# Mutating a nanobody against an XRE-family regulator

An aspartate on one of the target's helices presents its charged side chain amid prolines, leucines and valines. The target is a *Paenochrobactrum* transcriptional regulator with an XRE-family helix-turn-helix domain, possibly only part of the full protein, and the binder is a nanobody.

Target sequence: MSSKSVLENIQNLVGHGVHIVQAVRQSLGYSIEELAVVCGLTSDEITLLENSDQVEPKKLARITSAAGFQPETIDKILVKAS

Starting nanobody: QVQLQESGGGLVQAGGSLRLSCTTSGLTLSYYILSWFRQAPGEEREFVGAIGGLYSSTDYADSVKGRFTISRDNAKNTFYLQMNSLKTEDTAVYYCAALGLSGTVSVENVKYWGQGTQVTVSS

Computed backbone of the complex, before any changes:
């Protein structure tokens, strides 16, 4: 999946109420375990993030970098009205 | 206990400016999406704009782009709506809001609402 296709899928999932971390993971085609390895986090940390209304900035930055996006790209998805 | 409180509303002439403030307690602002909505009588509450908690990216309703600016001061637990070139159609009750990380900015996804402040733009 190209970077544009991944971004479009993230936007679509978030537009349907999916948590941003879950949307990134699913659009990359990763399991929780795979995302954890790529991000340098634990599987428990990914699970916690996907179930949290807020996220520590450094952890979100690791996830956005793993997806191949600039940090502000994900921020822009989150601020869009649906 | 999370609380959001707007201030700075009032009466202003068309073409004028106002700055609204939303003072928060019980939040770490950088962890939330922060937004302003407004509601005119007989209408649904509508999106005005939002600012990202992490990187301060912004988005605005088309009707206010270029005229309104959202900013924040995390040290003061406060975020702002600077409204310039005001028009009579901007007359509404303005609400500040905080949202989590599930879904886009919409009334349904707001976690915490302020009480509202009236802005009235006279011709």
């Amino acid at each position: 999946m190209s970077s544009k296709s991944v971004l479009e899928n993230i936007q679509n999932l978030v537009g349907h109420g999916v948590h941003i971390v879950q949307a990134v993971r699913q659009s990359l085609g990763y399991s929780i375990e795979e995302l954890a390895v790529v991000c340098g986090l634990t599987s428990d940390e990914i699970t916690l993030l996907e179930n949290s209304d807020q996220v520590e900035p450094k952890k979100l930055a690791r996830i956005t970098s793993a997806a191949g996006f600039q940090p502000e790209t994900i921020d822009k998805i989150l601020v869009k009205a649906s | 206990q999370v609380q959001l409180q707007e201030s700075g509303g009032g009466l202003v002439q068309a073409g004028g400016s106002l700055r609204l403030s939303c003072t928060t307690s019980g939040l770490t602002l950088s962890y939330y999406i922060l937004s302003w909505f407004r509601q005119a009588p007989g209408e649904e509450r509508e999106f005005v704009g939002a600012i990202g908690g992490l990187y301060s990216s912004t988005d605005y309703a088309d009707s206010v782009k270029g005229r309104f600016t959202i900013s924040r001061d995390n040290a003061k637990n406060t975020f702002y709506l600077q409204m310039n070139s005001l028009k009579t159609e901007d007359t509404a009750v303005y609400y500040c809001a905080a949202l989590g990380l599930s879904g886009t900015v919409s009334v349904e996804n707001v976690k915490y609402w302020g009480q509202g402040t009236q802005v009235t733009v006279s011709s």

Numbering is sequential along each chain, not by an antibody scheme. All structures and binding outcomes here are computed estimates; none has been measured.

The aspartate is target D75, which accepts hydrogen bonds from the nanobody's CDR2 loop. CDR1 lies against target Q54, E56 and P57, while CDR3 reaches target V18 to I20 and K80 to S82. Each mutant is built from and compared with the template, the best design so far.

## A50F + S102V

What follows from phenylalanine in CDR2 and valine in CDR3?

Result: The mutant ranks far lower. Binder A50 originally packs against target V79, and binder S102 against target H19. No reliable pose emerges for the mutant, so crowding by the phenyl ring is only a guess.

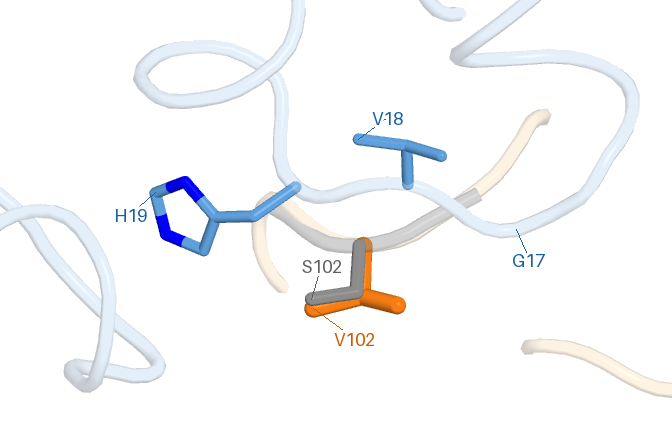
S102V near target G17, V18 and H19, with the old side chain gray, the new one orange and target residues blue. Throughout, dashed lines are the polar contacts of just the one model drawn; only those that persist from model to model count as bonds in the text.

## T58P + T104I

How does replacing a threonine in both CDR2 and CDR3 affect the design?

Result: Predicted binding is weaker. Binder I104 still touches target V14 and S82 but lacks threonine's hydrogen bonds to S82. Binder P58 makes no lasting contact, and its neighbor S57 loses its hydrogen bonds to target D75, perhaps because proline constrains the loop.

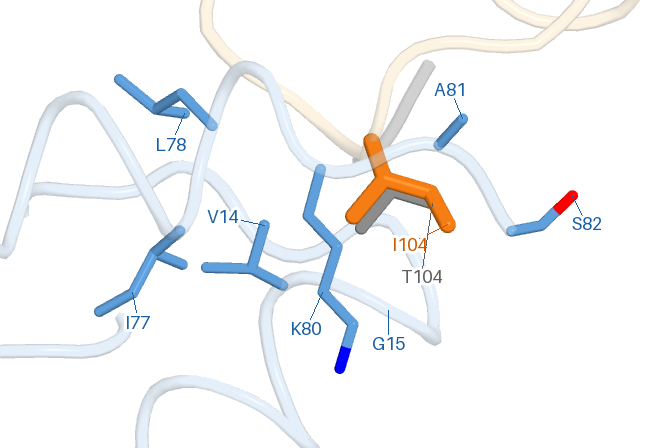
T104I near target V14, K80 and S82.

## G53A + Y55L

What happens when CDR2 gains a methyl group and loses a ring?

Result: This mutant ranks higher and becomes the template. Binder A53 forms a backbone hydrogen bond to target D75, which glycine hardly reached, and L55 retains tyrosine's packing on target P71 and E72. Binder L54 adds its own backbone bond to D75 and touches target A61 and P71. Together, the mutations seem to settle the loop around the carboxylate.

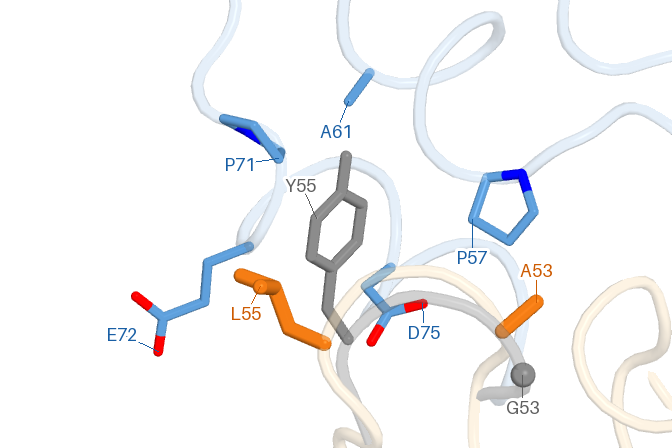
Y55L and G53A near target P71, E72 and D75.

## Y32H + L101S

How do smaller, polar side chains fare in CDR1 and CDR3?

Result: The mutant comes out behind in the prediction. Binder H32 loses tyrosine's hydrogen bond to target Q54. Binder S101 finds hydrogen bonds to target H19, S52 and D53 but gives up leucine's contacts with target I20 and L60. The polar gains may not repay that hydrophobic loss.

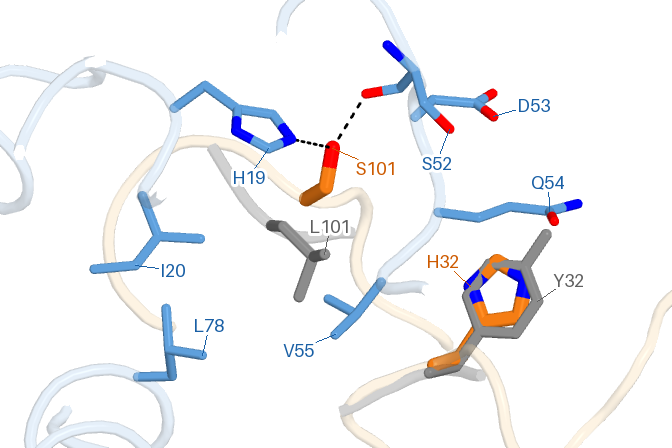
L101S and Y32H near target H19, I20, D53 and Q54.

## Y32F + T104L

What if CDR1 and CDR3 each lose a hydroxyl?

Result: The ranking is about level, and the template stays. Binder F32 still packs on target Q54, while L104 trades threonine's contact with target V14 for G15, K80 and A81. Both hydroxyl hydrogen bonds disappear, suggesting that neither is essential.

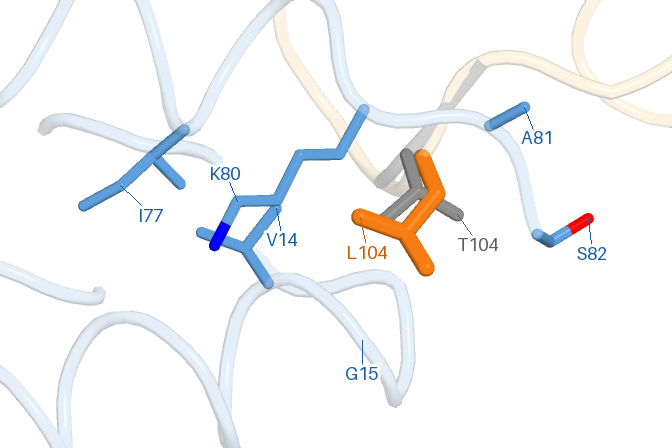
T104L near target G15, K80, A81 and S82.

## G52K + L55Y

How does CDR2 respond to a lysine and the return of tyrosine?

Result: It ranks far worse. Binder K52 reaches target D75 and L78 without forming a salt bridge. Binder Y55 loses leucine's packing on target P71 and E72, and L54 leaves target L60, A61 and P71. The added bulk probably displaces the loop.

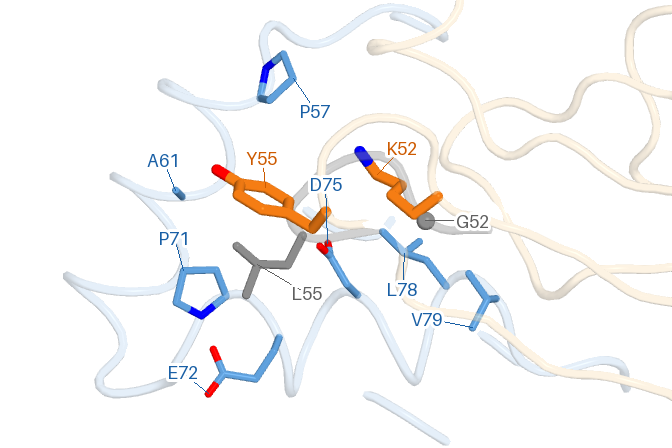
L55Y and G52K near target P71, D75 and L78.

## I51V + V105L

What comes of shortening an aliphatic side chain in CDR2 and lengthening one in CDR3?

Result: Predicted binding is much weaker. Binder position 51 only grazes target V79 either way. Binder L105 still packs on V79 but loses valine's backbone hydrogen bonds to target K80 and S82. Valine's β-branched shape may better suit this extended pairing.

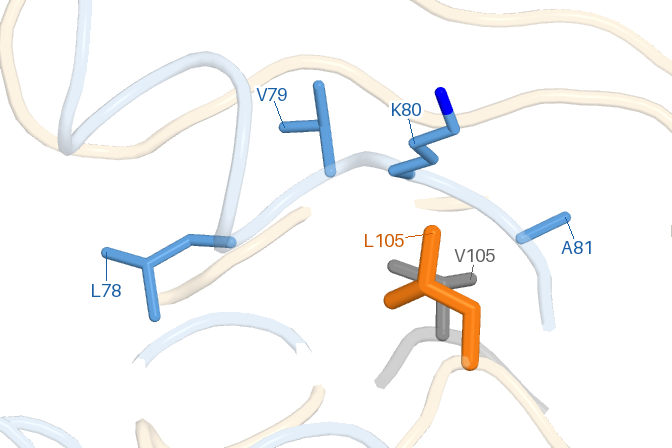
V105L near target L78, V79 and K80.

## L99M

What does methionine do near the start of CDR3?

Result: The mutant ranks about the same and is not kept. Neither side chain at binder position 99 touches the target consistently, which may explain the tolerance.

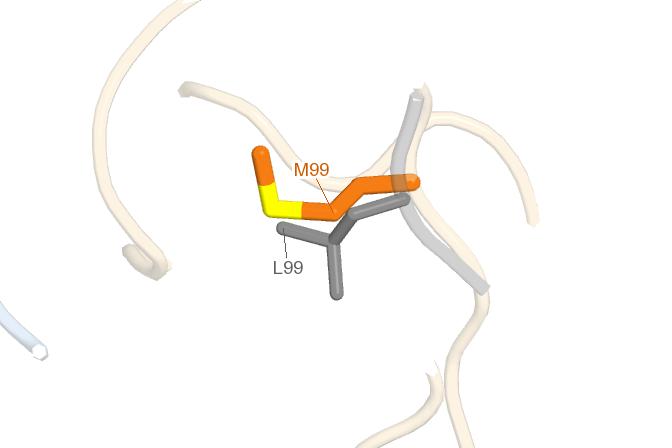
L99M, with no target residue close enough to draw.

## A50L + I51M

How does the start of CDR2 take leucine and methionine?

Result: This mutant is far inferior by the score and has no trustworthy pose. Both mutants that enlarge binder A50 behave this way, hinting at little room against target V79, though each carries a second mutation.

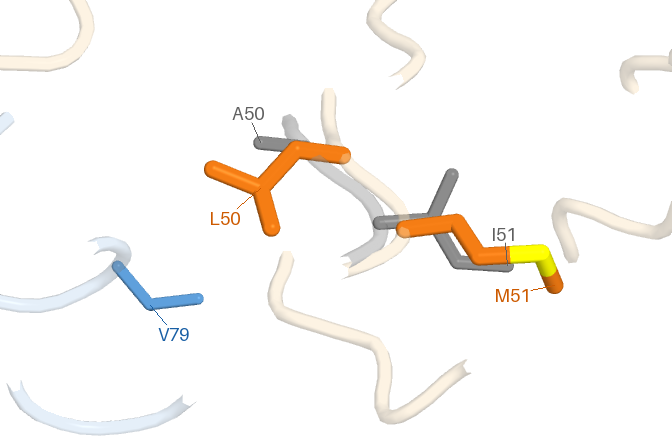
A50L and I51M near target V79.

## L55S + G103I

What follows from serine in CDR2 and isoleucine in CDR3?

Result: The pair comes out ahead in the prediction and becomes the template. Binder S55 keeps leucine's contacts and adds a side-chain hydrogen bond to target D75, a natural partner for a hydroxyl. Binder I103 exchanges glycine's backbone bond to target V18 for packing on G17, while S102 gains a backbone bond to target I20. Either mutation could carry the improvement.

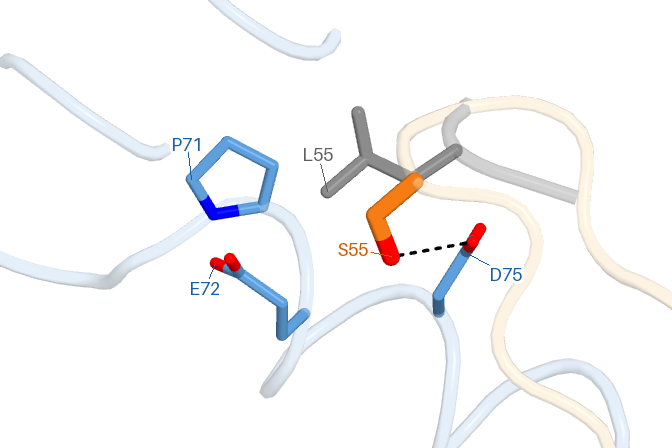
L55S near target P71, E72 and D75.

## L54I + S55Y

How do isoleucine and tyrosine fare side by side in CDR2?

Result: They rank lower. Binder I54 keeps target P57 and L60 but misses P71 and I74, perhaps because it branches closer to the backbone than leucine does. Binder Y55 also loses target P71, along with serine's side-chain bond to D75.

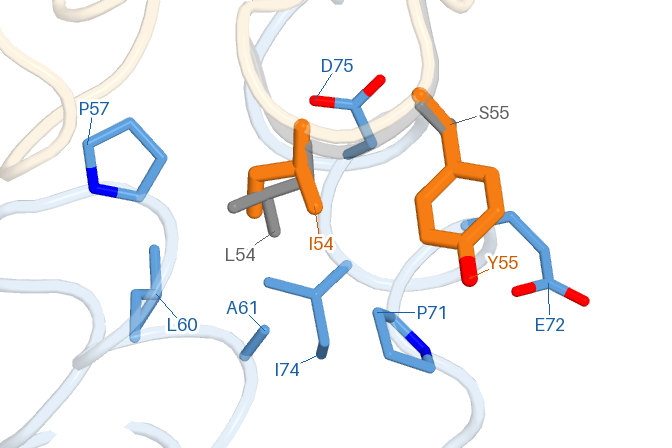
L54I and S55Y near target L60, P71, I74 and D75.

## Y32R + S55G

What happens with arginine in CDR1 and glycine in CDR2?

Result: The mutant falls far behind in the prediction. Binder R32 gains a salt bridge to target D53, but G55 sheds serine's packing on target P71 and E72, keeping only the backbone bond to D75. Lost packing and a more flexible loop may outweigh the new charge pair.

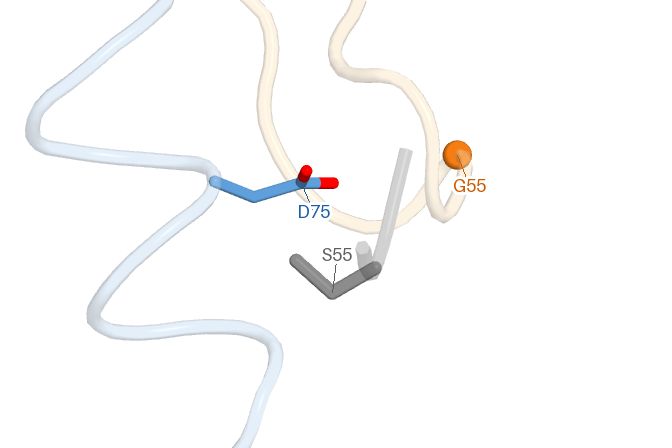
S55G near target D75, with the old binder laid onto the new pose.

## L54Y + S102L

What do larger side chains bring to CDR2 and CDR3?

Result: Predicted binding is much weaker. Binder Y54 hydrogen-bonds to the backbone of target P57 but loses I74, and binder S56 and S57 lose their backbone bonds to target D75. Binder L102 packs more widely than serine yet drops the hydrogen bonds to target I20 and D53. The extra bulk apparently disturbs both polar networks.

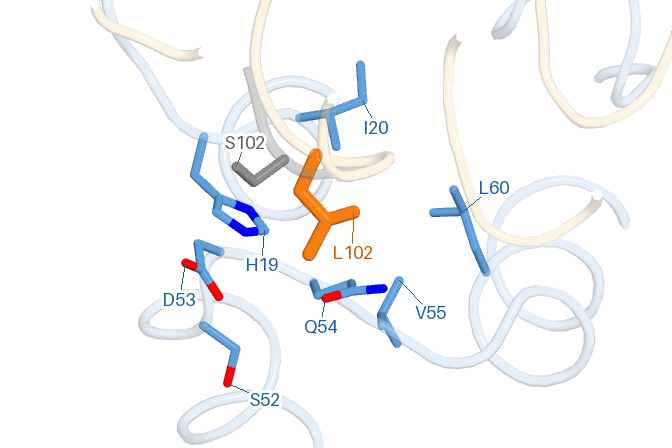
S102L near target H19, I20, D53 and V55.

## I103Y

How does an aromatic ring compare with isoleucine here in CDR3?

Result: Tyrosine is superior by the score and joins the template. Binder I103 packs only on target G17, whereas Y103 covers G17, V18 and H19. Neighboring S102 gains hydrogen bonds to target H19 and the backbone of S52. This lone mutation earns the credit, plausibly because a flat ring lies well along the target's loop.

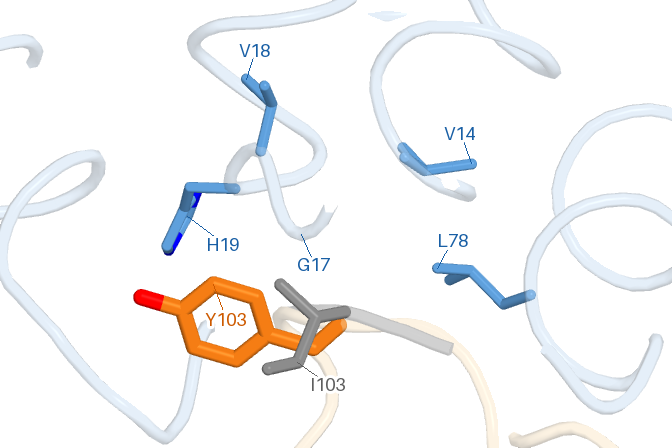
I103Y near target G17, V18 and H19.

## I33P + L54A

What is the effect of proline in CDR1 and alanine in CDR2?

Result: The mutant ranks far worse. Binder P33 preserves isoleucine's contact with target L78, but A54 loses leucine's packing on target P57, I74 and D75. A methyl group probably underfills this patch, and proline may also reshape CDR1, where Y31 changes its contacts.

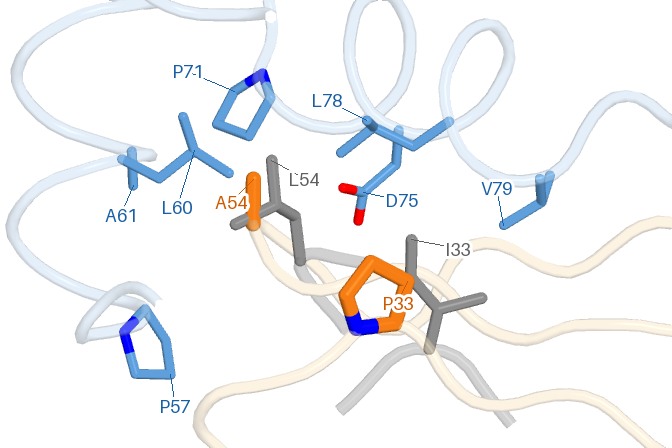
L54A and I33P near target P57, L60, P71 and L78.

## L54R + G100D

How does a positive charge in CDR2 fare alongside a negative one in CDR3?

Result: The pair is inferior by the score. Binder R54 forms a salt bridge with target D75 but abandons L60 and I74. Binder D100 hydrogen-bonds to the backbone of target Q54, while Y31 loses its bonds to Q54 and E56. Placing aspartate against target D53 may also bring repulsion.

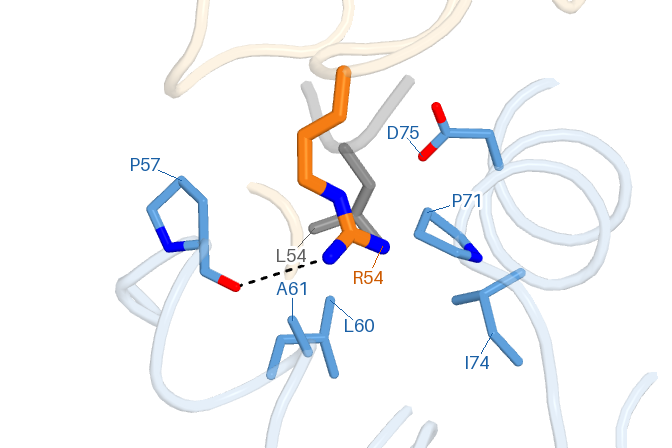
L54R near target L60, P71, I74 and D75.

## S55K + L99I

What changes with lysine in CDR2 and isoleucine in CDR3?

Result: Predicted binding is essentially unchanged, so the template stands. Binder K55 keeps the packing on target P71 and E72 and the backbone bond to D75. Serine's side-chain bond to D75 goes, but binder S57 gains one, possibly compensating. Binder I99, like leucine, merely brushes target Q54.

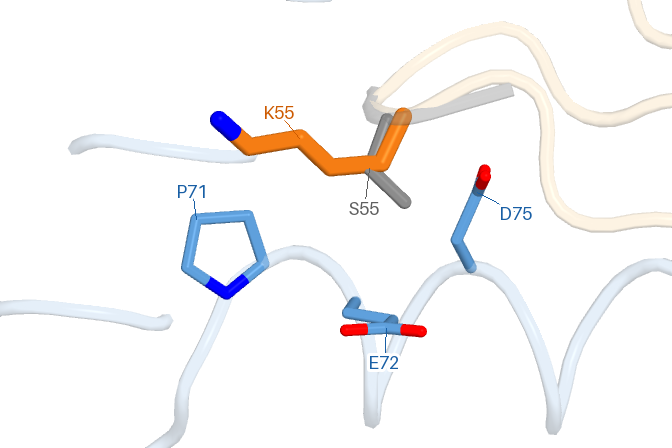
S55K near target P71, E72 and D75.

## G52Q + S106T

How do glutamine in CDR2 and threonine in CDR3 perform?

Result: They rank far lower. Binder T106, like serine, scarcely meets target S82. Binder Q52 adds packing on target D75 and V79 and a hydrogen bond to the D75 backbone, but binder A50 loses V79 and Y31 loses target E56. As with lysine, a side chain at 52 may wedge the surfaces apart.

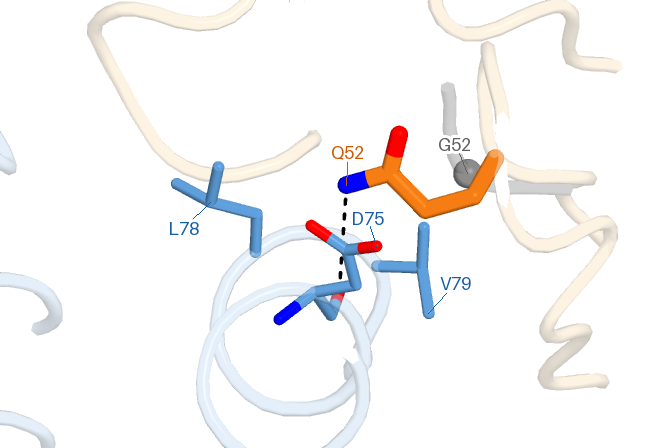
G52Q near target D75, L78 and V79.

## S55Y + Y103G

What happens when these CDR2 and CDR3 positions revert to their starting residues?

Result: Predicted binding is much weaker. Binder Y55 packs on target P71, E72 and D75 but lacks serine's side-chain hydrogen bond. Binder G103 regains its backbone bond to target V18 while losing the ring's packing on G17 to H19. Of the mutations carried forward, only G53A remains, and it evidently cannot sustain the gain alone.

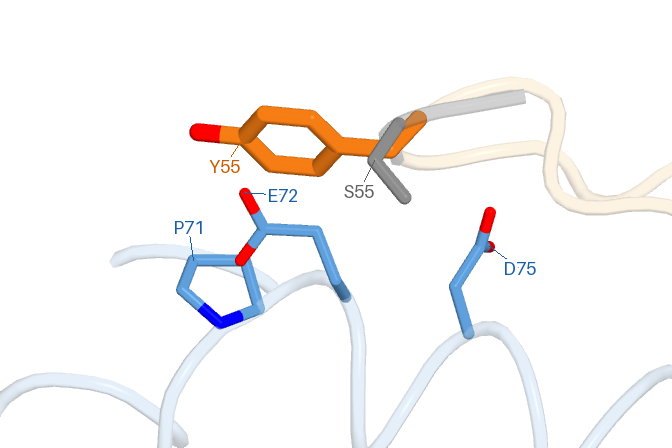
S55Y near target P71, E72 and D75.

## What this target wants from a binder

The best design combines G53A, Y55S and G103Y. It ranks far higher than the start, with a confidently predicted interface.

Final nanobody: QVQLQESGGGLVQAGGSLRLSCTTSGLTLSYYILSWFRQAPGEEREFVGAIGALSSSTDYADSVKGRFTISRDNAKNTFYLQMNSLKTEDTAVYYCAALGLSYTVSVENVKYWGQGTQVTVSS

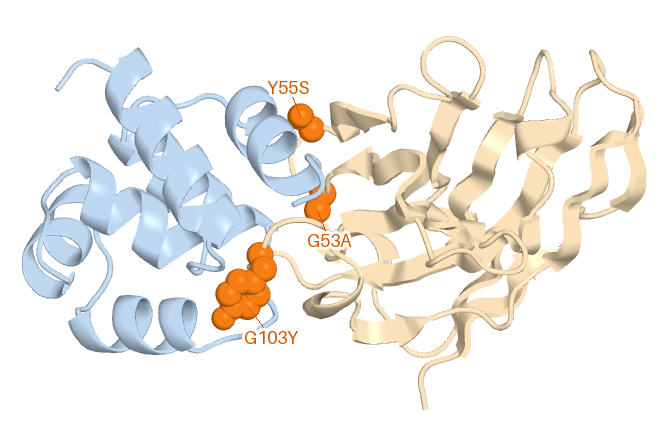
The final complex, with the target pale blue, the binder pale orange and side chains that differ from the start as orange spheres.

The predictions favor a compact CDR2 whose backbone, from binder A53 through S57, hydrogen-bonds to target D75. Binder position 54 does best as leucine, spanning target P57, L60, P71 and I74. Position 55 suits serine and appears to tolerate lysine, while mutants introducing tyrosine or glycine there fall behind.

In CDR3, the predictions favor hydrophobic L101 against target L60 and L78, small polar S102 bonding to target H19 and nearby backbone, and aromatic Y103 over target G17 to H19. Binder V105 pairs with the backbone of the target's tail. Binder positions 99 and 104 seem more forgiving.

The changes to avoid appear to be bulk at binder A50 or G52, proline at 58, and salt bridges gained at the expense of packing. Most of these preferences are inferred from paired mutations; among the gains, only tyrosine at 103 is isolated.